The starting design is a 125-residue nanobody against heat shock protein 15 from Pseudomonadota, and modelling finds no reliable way for it to sit on that target.

Target sequence: MEERIRLDKWLWAARFFKTRQLAVEAIQGGKVHYKGQRVKPSRTVDIGAEVRITQGEVERVVIVKGLSKQRRPASEARLLYQETEESVRRREEMAEMRRMEAPRPGMRPTKRERRKIVRFKGKNMV

Starting nanobody: QVQLVESGGGVVQTGDSLMLSCTVSGHIPKASTIGWFRQTPRKQREFVAAINLLFGTTIYGNSVKGRFTVSRDNAKNMVYLRMNSLKPEDTAVYFCAVSRDPTVLVRKPEDYAYWGQGTQVTVSS

Co-folded model of the target and the binder:
């Protein structure tokens, strides 16, 4: 009620984007949803609101826990939100899937010395 | 152990200003919210104001908005309530407390813990 913070400023203060302009661009580009909807960068943020943020291949869903007009160090900025358990689980599952999709020796080799011959993930079966 | 102690209450006249202090001792999260409440004998505790100690964000009760200001001095572990344009209806015991959920600006007494013992403010006609 008394503290009215724009979504673009909140995203910057919470350190999801390095500049306020990048936050504006992300909102306008559909990379941010507020309470499940696309909104204008000027949308006023409510405590308890759900915010979904896509940064490259990573998606985070967070609940607004605090409001700030200032961009503070990362350890303090993390207190402005709490990532949902579902969002954390999805990110961990995606990271695990990427490790399982690591390049395999064989058909389309790259110049990498990552894997020993005796270790197989998704073995080359005949 | 967390303790809160209010001070600065007294008897003043309508239109006067008064500043209350809340001294916080013990360990609380740095992003804690401190709230001010007031109570008269026949009523439930009324929300007055709150401030988040880390972010400095504030909220106010409707009956005091524009007249009261909450502020903090983290170096001294103190929160202040400056009360301007006091009216007889501001007469009450004033309490400070710490919110149970850090970071959140809440208005309900049940969302607060570690209440001080209170300080009396009396505003004469």
């Amino acid at each position: 009620m008394e503290e009215r913070i724009r979504l673009d400023k909140w995203l910057w203060a919470a350190r999801f984007f390095k500049t306020r302009q990048l936050a504006v661009e992300a909102i306008q580009g559909g990379k941010v949803h507020y309470k499940g909807q696309r909104v204008k960068p000027s949308r006023t943020v409510d405590i308890g609101a759900e915010v979904r943020i896509t940064q490259g291949e990573v998606e985070r869903v967070v609940i607004v826990k605090g409001l700030s007009k200032q961009r503070r160090p990362a350890s303090e900025a993390r207190l402005l939100y709490q990532e949902t358990e579902e969002s954390v689980r999805r990110r961990e599952e995606m990271a695990e899937m990427r490790r399982m999709e690591a390049p395999r020796p064989g058909m389309r080799p790259t110049k990498r010395e990552r894997r020993k011959i005796v270790r197989f993930k998704g073995k080359n079966m005949v | 152990q967390v303790q809160l102690v209010e001070s600065g209450g007294g008897v003043v006249q309508t239109g006067d200003s008064l500043m209350l202090s809340c001294t916080v001792s013990g360990h609380i999260p740095k992003a804690s919210t401190i709230g001010w409440f007031r109570q008269t004998p026949r009523k439930q505790r009324e929300f007055v104001a709150a401030i988040n100690l880390l972010f400095g964000t504030t909220i106010y009760g409707n009956s005091v908005k524009g007249r009261f200001t909450v502020s903090r001095d983290n170096a001294k572990n103190m929160v202040y309530l400056r009360m301007n344009s006091l009216k007889p209806e501001d007469t009450a015991v004033y309490f400070c407390a710490v919110s149970r959920d850090p970071t959140v600006l809440v208005r309900k007494p049940e969302d607060y813990a570690y209440w001080g013992q209170g300080t009396q403010v009396t505003v004469s006609s």

Every structure and binding outcome here is computed rather than measured. Residues are numbered sequentially along each chain, not by an antibody scheme, and edits are always to the binder.

## Variant 1: positions 55 and 103

Changing Phe55 to His in CDR2 and Thr103 to Ala in CDR3 is a predicted loss for binding. Neither version settles into a dependable pose, so contacts cannot explain the result. The starting design remains the running best.

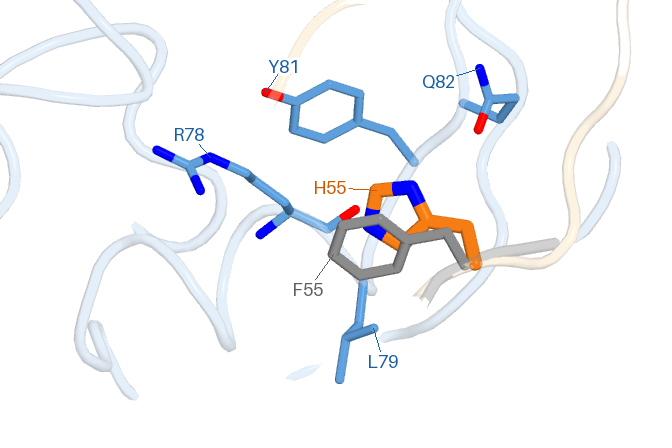
Phe55 to His, with the old binder laid onto the new pose, the old side chain gray, the new one orange, and target Arg78, Leu79, Tyr81 and Gln82 blue. Here and below, any dashes link polar atoms that lie close in one sampled model; only those that persist from model to model count as bonds in the text.

## Variant 2: position 103

Predicted binding after Thr103 to Val is better than that of the running best. The nanobody now takes a defined pose, with Val103 resting against Leu79 in a target helix. Valine keeps threonine's branched shape but trades its hydroxyl for a methyl, which probably suits this greasy neighbour. The edit carries forward.

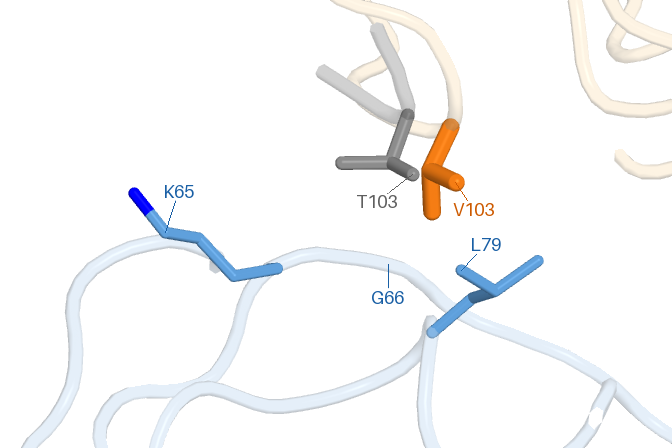
Thr103 to Val, beside target Lys65, Gly66 and Leu79.

## Variant 3: positions 30, 31 and 107

Modelled together, Lys30 to Pro, Ala31 to Ser and Arg107 to Lys hurt binding. Beforehand, Lys30 in CDR1 forms a salt bridge with target Glu76, while Ala31 and CDR3's Arg107 only graze target Leu79 and Glu2, respectively. Afterwards the pose is uncertain. Losing the bridge is a plausible cause, though the three edits cannot be separated.

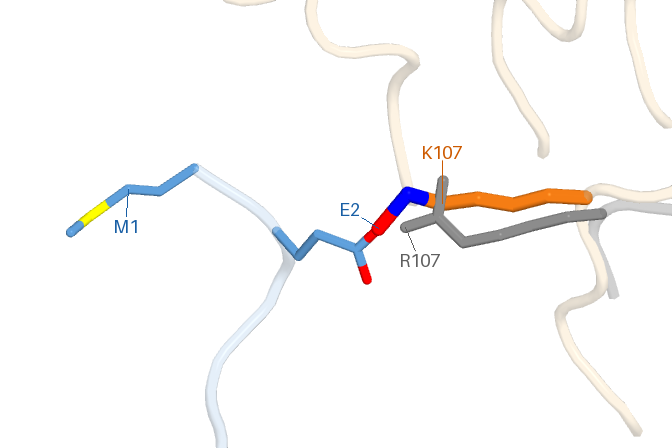
Arg107 to Lys, beside target Met1 and Glu2.

## Variant 4: position 30

In the prediction, Lys30 to Glu makes the binder far less sticky toward the target. A negative side chain replaces the positive partner of target Glu76, and no convincing pose remains. The likely reason is that attraction has become repulsion.

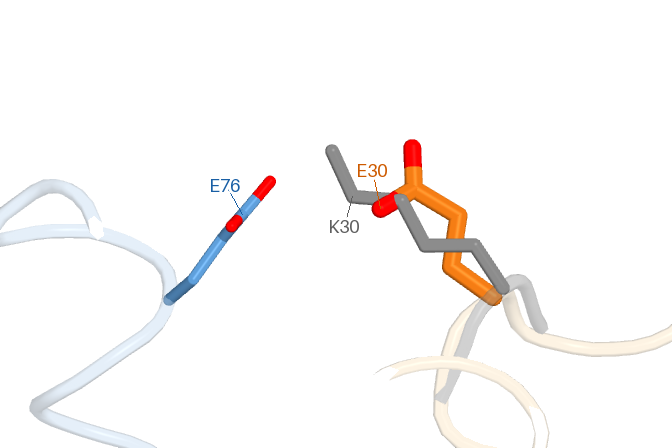
Lys30 to Glu near target Glu76, with the variant laid onto the earlier pose.

## Variant 5: positions 57, 106 and 107

Thr57 to Phe, Val106 to Thr and Arg107 to Lys bring a computed gain in affinity. In CDR2, Thr57 lies against target Glu3 and Leu67 and hydrogen-bonds to the latter's backbone. Phe57 gives up that bond, but its broad ring keeps both neighbours and also reaches target Arg4, Ile5 and Lys69.

Lys107 forms a salt bridge with target Glu2, which arginine only brushes, while position 106 makes no lasting contact either way. Elsewhere, binder Thr58 gains a backbone hydrogen bond to target Glu3, and binder Asp101 a salt bridge with target Lys65. Wider packing and charge pairing may both contribute, and all three edits carry forward.

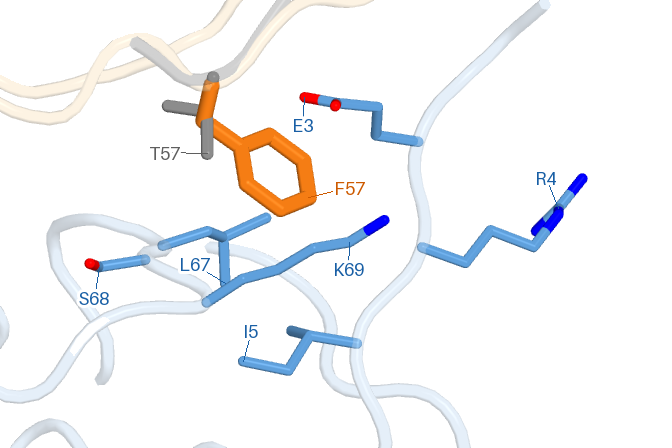
Thr57 to Phe, among target Glu3, Arg4, Ile5, Leu67, Ser68 and Lys69.

## Variant 6: positions 55 and 101

Phe55 to Tyr with Asp101 to Phe is a large predicted loss for binding. In the running best, Phe55 nestles among target Ser68, Arg72, Leu79 and Leu80, and Asp101 pairs with target Lys65. The variant cannot be placed reliably. Tyrosine's hydroxyl may fit poorly, or a bulky, uncharged ring at 101 may be the trouble.

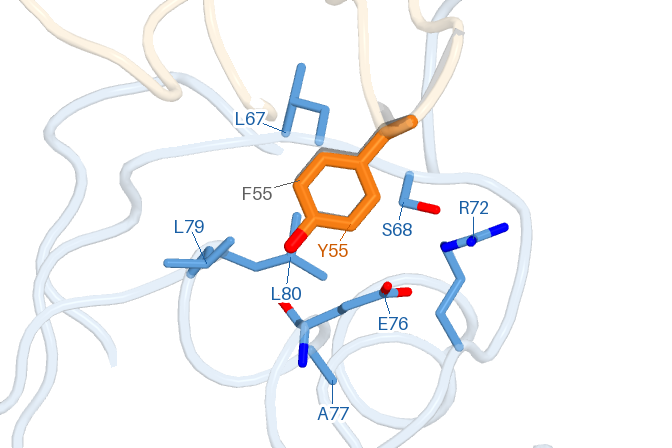
Phe55 to Tyr, laid onto the earlier pose, near target Ser68, Arg72, Leu79 and Leu80.

## Variant 7: positions 30 and 107

After Lys30 to Tyr and Lys107 to Met, modelled binding is far worse than that of the running best. Tyr30 still touches target Glu76 but cannot match its charge, and Met107 has no steady hold on target Glu2. Binder Leu105 gains packing against target Ile47, apparently too little to offset the missing salt bridges.

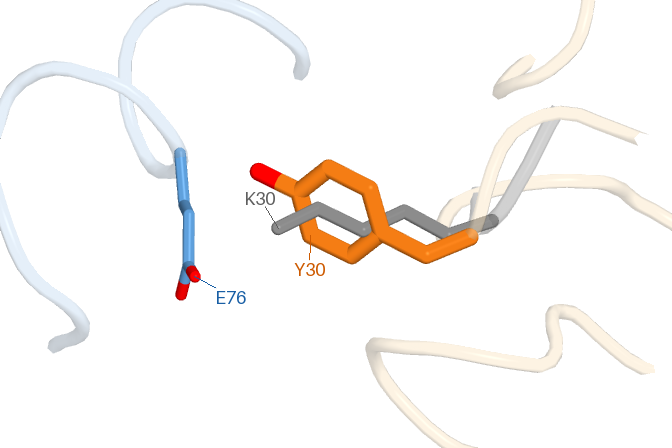
Lys30 to Tyr, beside target Glu76.

## Variant 8: positions 58 and 105

Evaluated together, Thr58 to Val and Leu105 to Ile are predicted to help binding. In CDR2, Val58 keeps the hydrogen bond to target Glu3, adds one between their backbones, and packs against that residue. In CDR3, Ile105 turns a glancing contact with target Ile47 into real packing, and binder Val104 gains contact with target Lys65.

Both new side chains are hydrophobic and branch close to the backbone, which may help the loops lie snugly on the target. The pair carries forward.

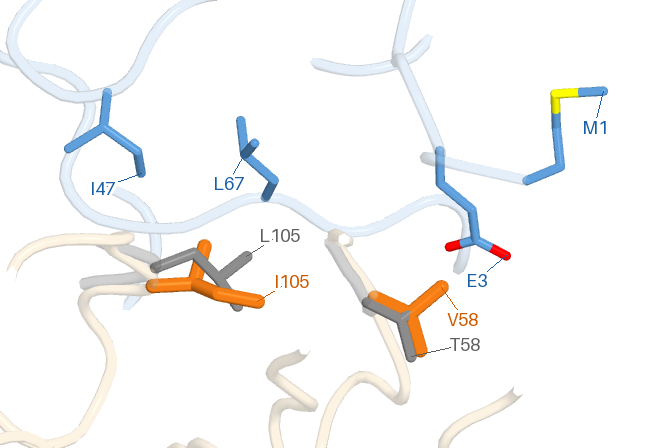
Thr58 to Val and Leu105 to Ile, with target Met1, Glu3, Ile47 and Leu67.

## Variant 9: positions 30, 104 and 105

Lys30 to Arg, Val104 to Leu and Ile105 to Leu are expected to leave the binder less sticky. Arg30 preserves the bridge to target Glu76 but lies near the like charge of target Arg72. Leu104 holds target Lys65 and loses Ile47, while Leu105 keeps target Ile47 and adds a backbone hydrogen bond with Lys65.

Farther away, binder Val58 loses its backbone-to-backbone bond with target Glu3, and binder Lys107 its bridge to target Glu2. These indirect losses may outweigh the new bond.

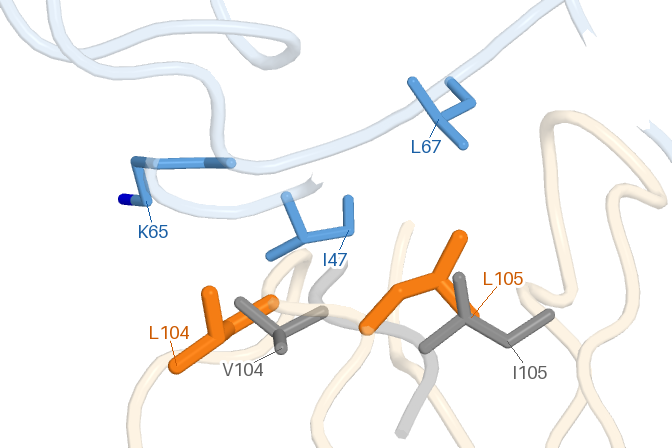
Val104 to Leu and Ile105 to Leu, with target Ile47, Lys65 and Leu67.

## Variant 10: positions 104 and 105

Val104 to Leu and Ile105 to Leu, on their own, give a computed loss in affinity. The pair is therefore unfavourable even without Arg30. Leu104 only skims target Ile47 and Lys65, where valine packs. Leu105 reaches target Leu67 as well as Ile47, but the backbone pairing of binder Val58 with target Glu3 again disappears.

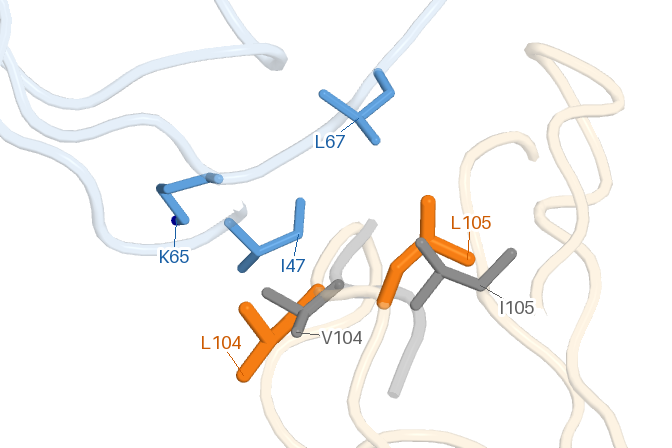
Val104 to Leu and Ile105 to Leu, beside target Ile47, Lys65 and Leu67.

## Variant 11: position 107

Lys107 to Thr is a predicted loss for binding. Short, neutral threonine gives up the salt bridge with target Glu2. The binder also loses Lys30's bridge to target Glu76, Val58's backbone pairing with target Glu3, and Val103's packing against target Lys65. This suggests that Lys107 helps steady the wider interface.

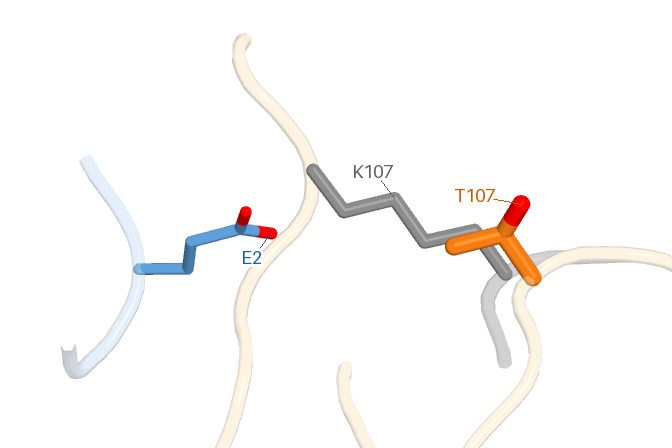
Lys107 to Thr, beside target Glu2.

## Variant 12: positions 58 and 104

With Val58 to Thr and Val104 to Leu, predicted binding is far worse than that of the running best. Thr58 loses valine's hydrogen bonds and packing with target Glu3, merely brushing it and Met1. Leu104 retains target Ile47 but lets go of Lys65. Loosening CDR2 and CDR3 at once may explain the size of the drop.

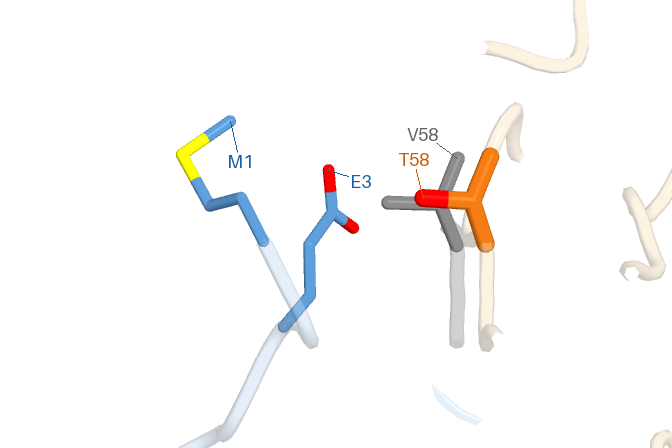
Val58 to Thr, beside target Met1 and Glu3.

## Variant 13: positions 30, 58 and 104

In the model, Lys30 to Arg, Val58 to Thr and Val104 to Leu together hurt binding. Thr58 again loses the bonds to target Glu3, Leu104 loses target Lys65, and binder Phe57 slips off target Arg4 and Ile5. Arg30 bridges to target Glu76 while close to Arg72. The drop is milder than in variant 12, so arginine itself is not evidently harmful.

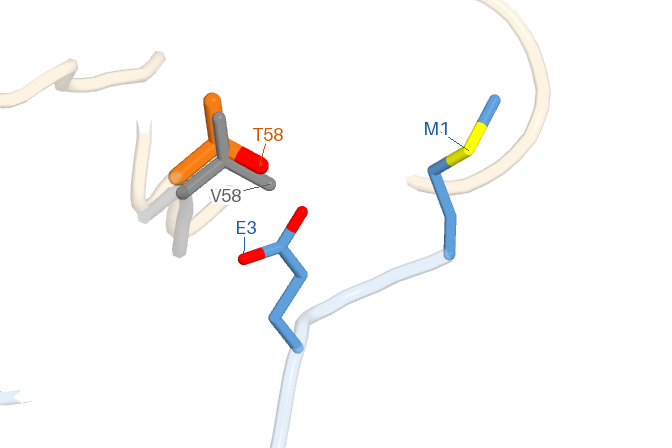
Val58 to Thr, with target Met1 and Glu3.

## Variant 14: positions 54, 55 and 101

Leu54 to Asp, Phe55 to Ala and Asp101 to Ser render the modelled binder far less sticky. In CDR2, Asp54 trades leucine's packing against target Arg72 and Glu76 for a salt bridge with Arg72. Ala55 loses the ring's contacts and only grazes target Glu3 and Lys69, while Ser101 drops the bridge to target Lys65.

The pose shifts, and binder Lys30 and Val58 lose their bonds to the target. A new charge pair apparently cannot replace so much.

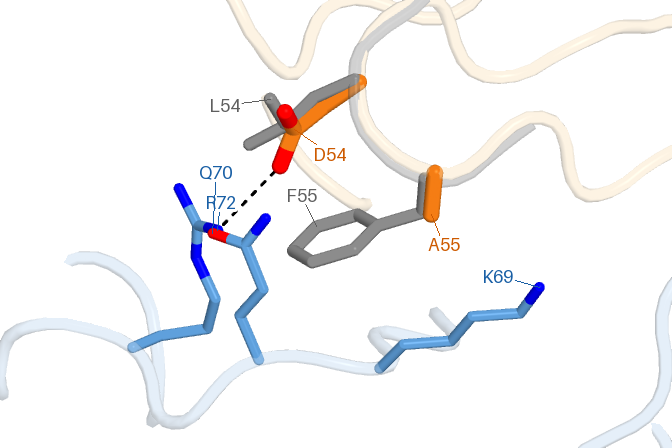
Phe55 to Ala and Leu54 to Asp near target Lys69, Gln70 and Arg72, with the old binder laid onto the new pose.

## Variant 15: positions 30 and 57

Lys30 to Ile with Phe57 to Leu gives a large loss in predicted affinity. No trustworthy pose remains. Isoleucine cannot form a salt bridge with target Glu76, and leucine probably covers less of the target around Glu3, Ile5 and Leu67 than the ring does. Either edit could be responsible.

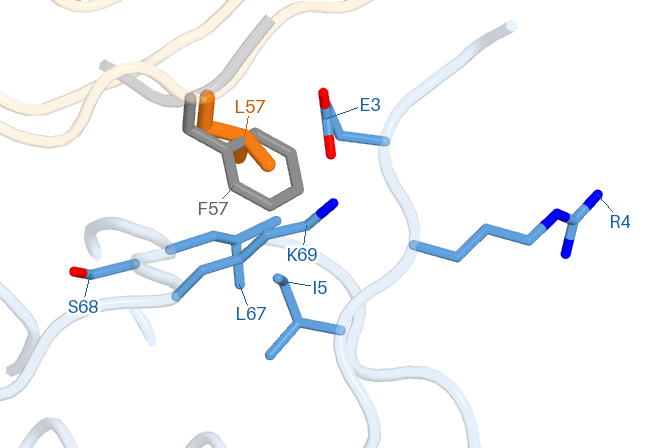
Phe57 to Leu, among target Glu3, Arg4, Ile5, Leu67, Ser68 and Lys69.

## What this target wants

The best design overall is variant 8, which carries Thr57 to Phe, Thr58 to Val, Thr103 to Val, Leu105 to Ile, Val106 to Thr and Arg107 to Lys. It is predicted to bind far better than the start, with moderate confidence in its interface.

Final nanobody: QVQLVESGGGVVQTGDSLMLSCTVSGHIPKASTIGWFRQTPRKQREFVAAINLLFGFVIYGNSVKGRFTVSRDNAKNMVYLRMNSLKPEDTAVYFCAVSRDPVVITKKPEDYAYWGQGTQVTVSS

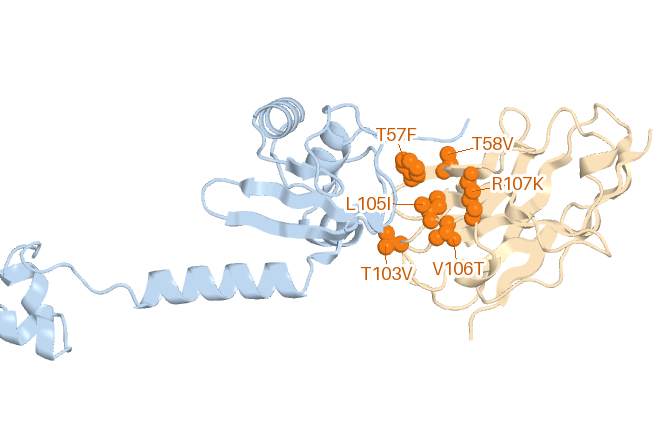
The final complex, with the target pale blue, the binder pale orange, and side chains that differ from the start as orange spheres.

The predictions favor hydrophobic packing backed by matched charges. In CDR2, that means Leu54 and Phe55 against the target around Arg72, a broad Phe57 ring spanning the target's N-terminal stretch and Leu67 loop, and Val58 and Ile59 along target Glu3 and Glu2. In CDR3, they favor hydrophobic side chains branched near the backbone: Val103 on target Leu79 and Lys65, Val104 on target Ile47 and Lys65, and Ile105 on target Ile47. Of these, only Val103 is tested alone.

The favored charges are positive at binder positions 30 and 107, facing target Glu76 and Glu2, and negative at 101, facing target Lys65, though support for the last comes only from combined edits. The predictions argue against reversing or removing these charges and, more tentatively, against replacing the phenylalanines at 55 and 57, returning 58 to threonine, or putting leucine at 104.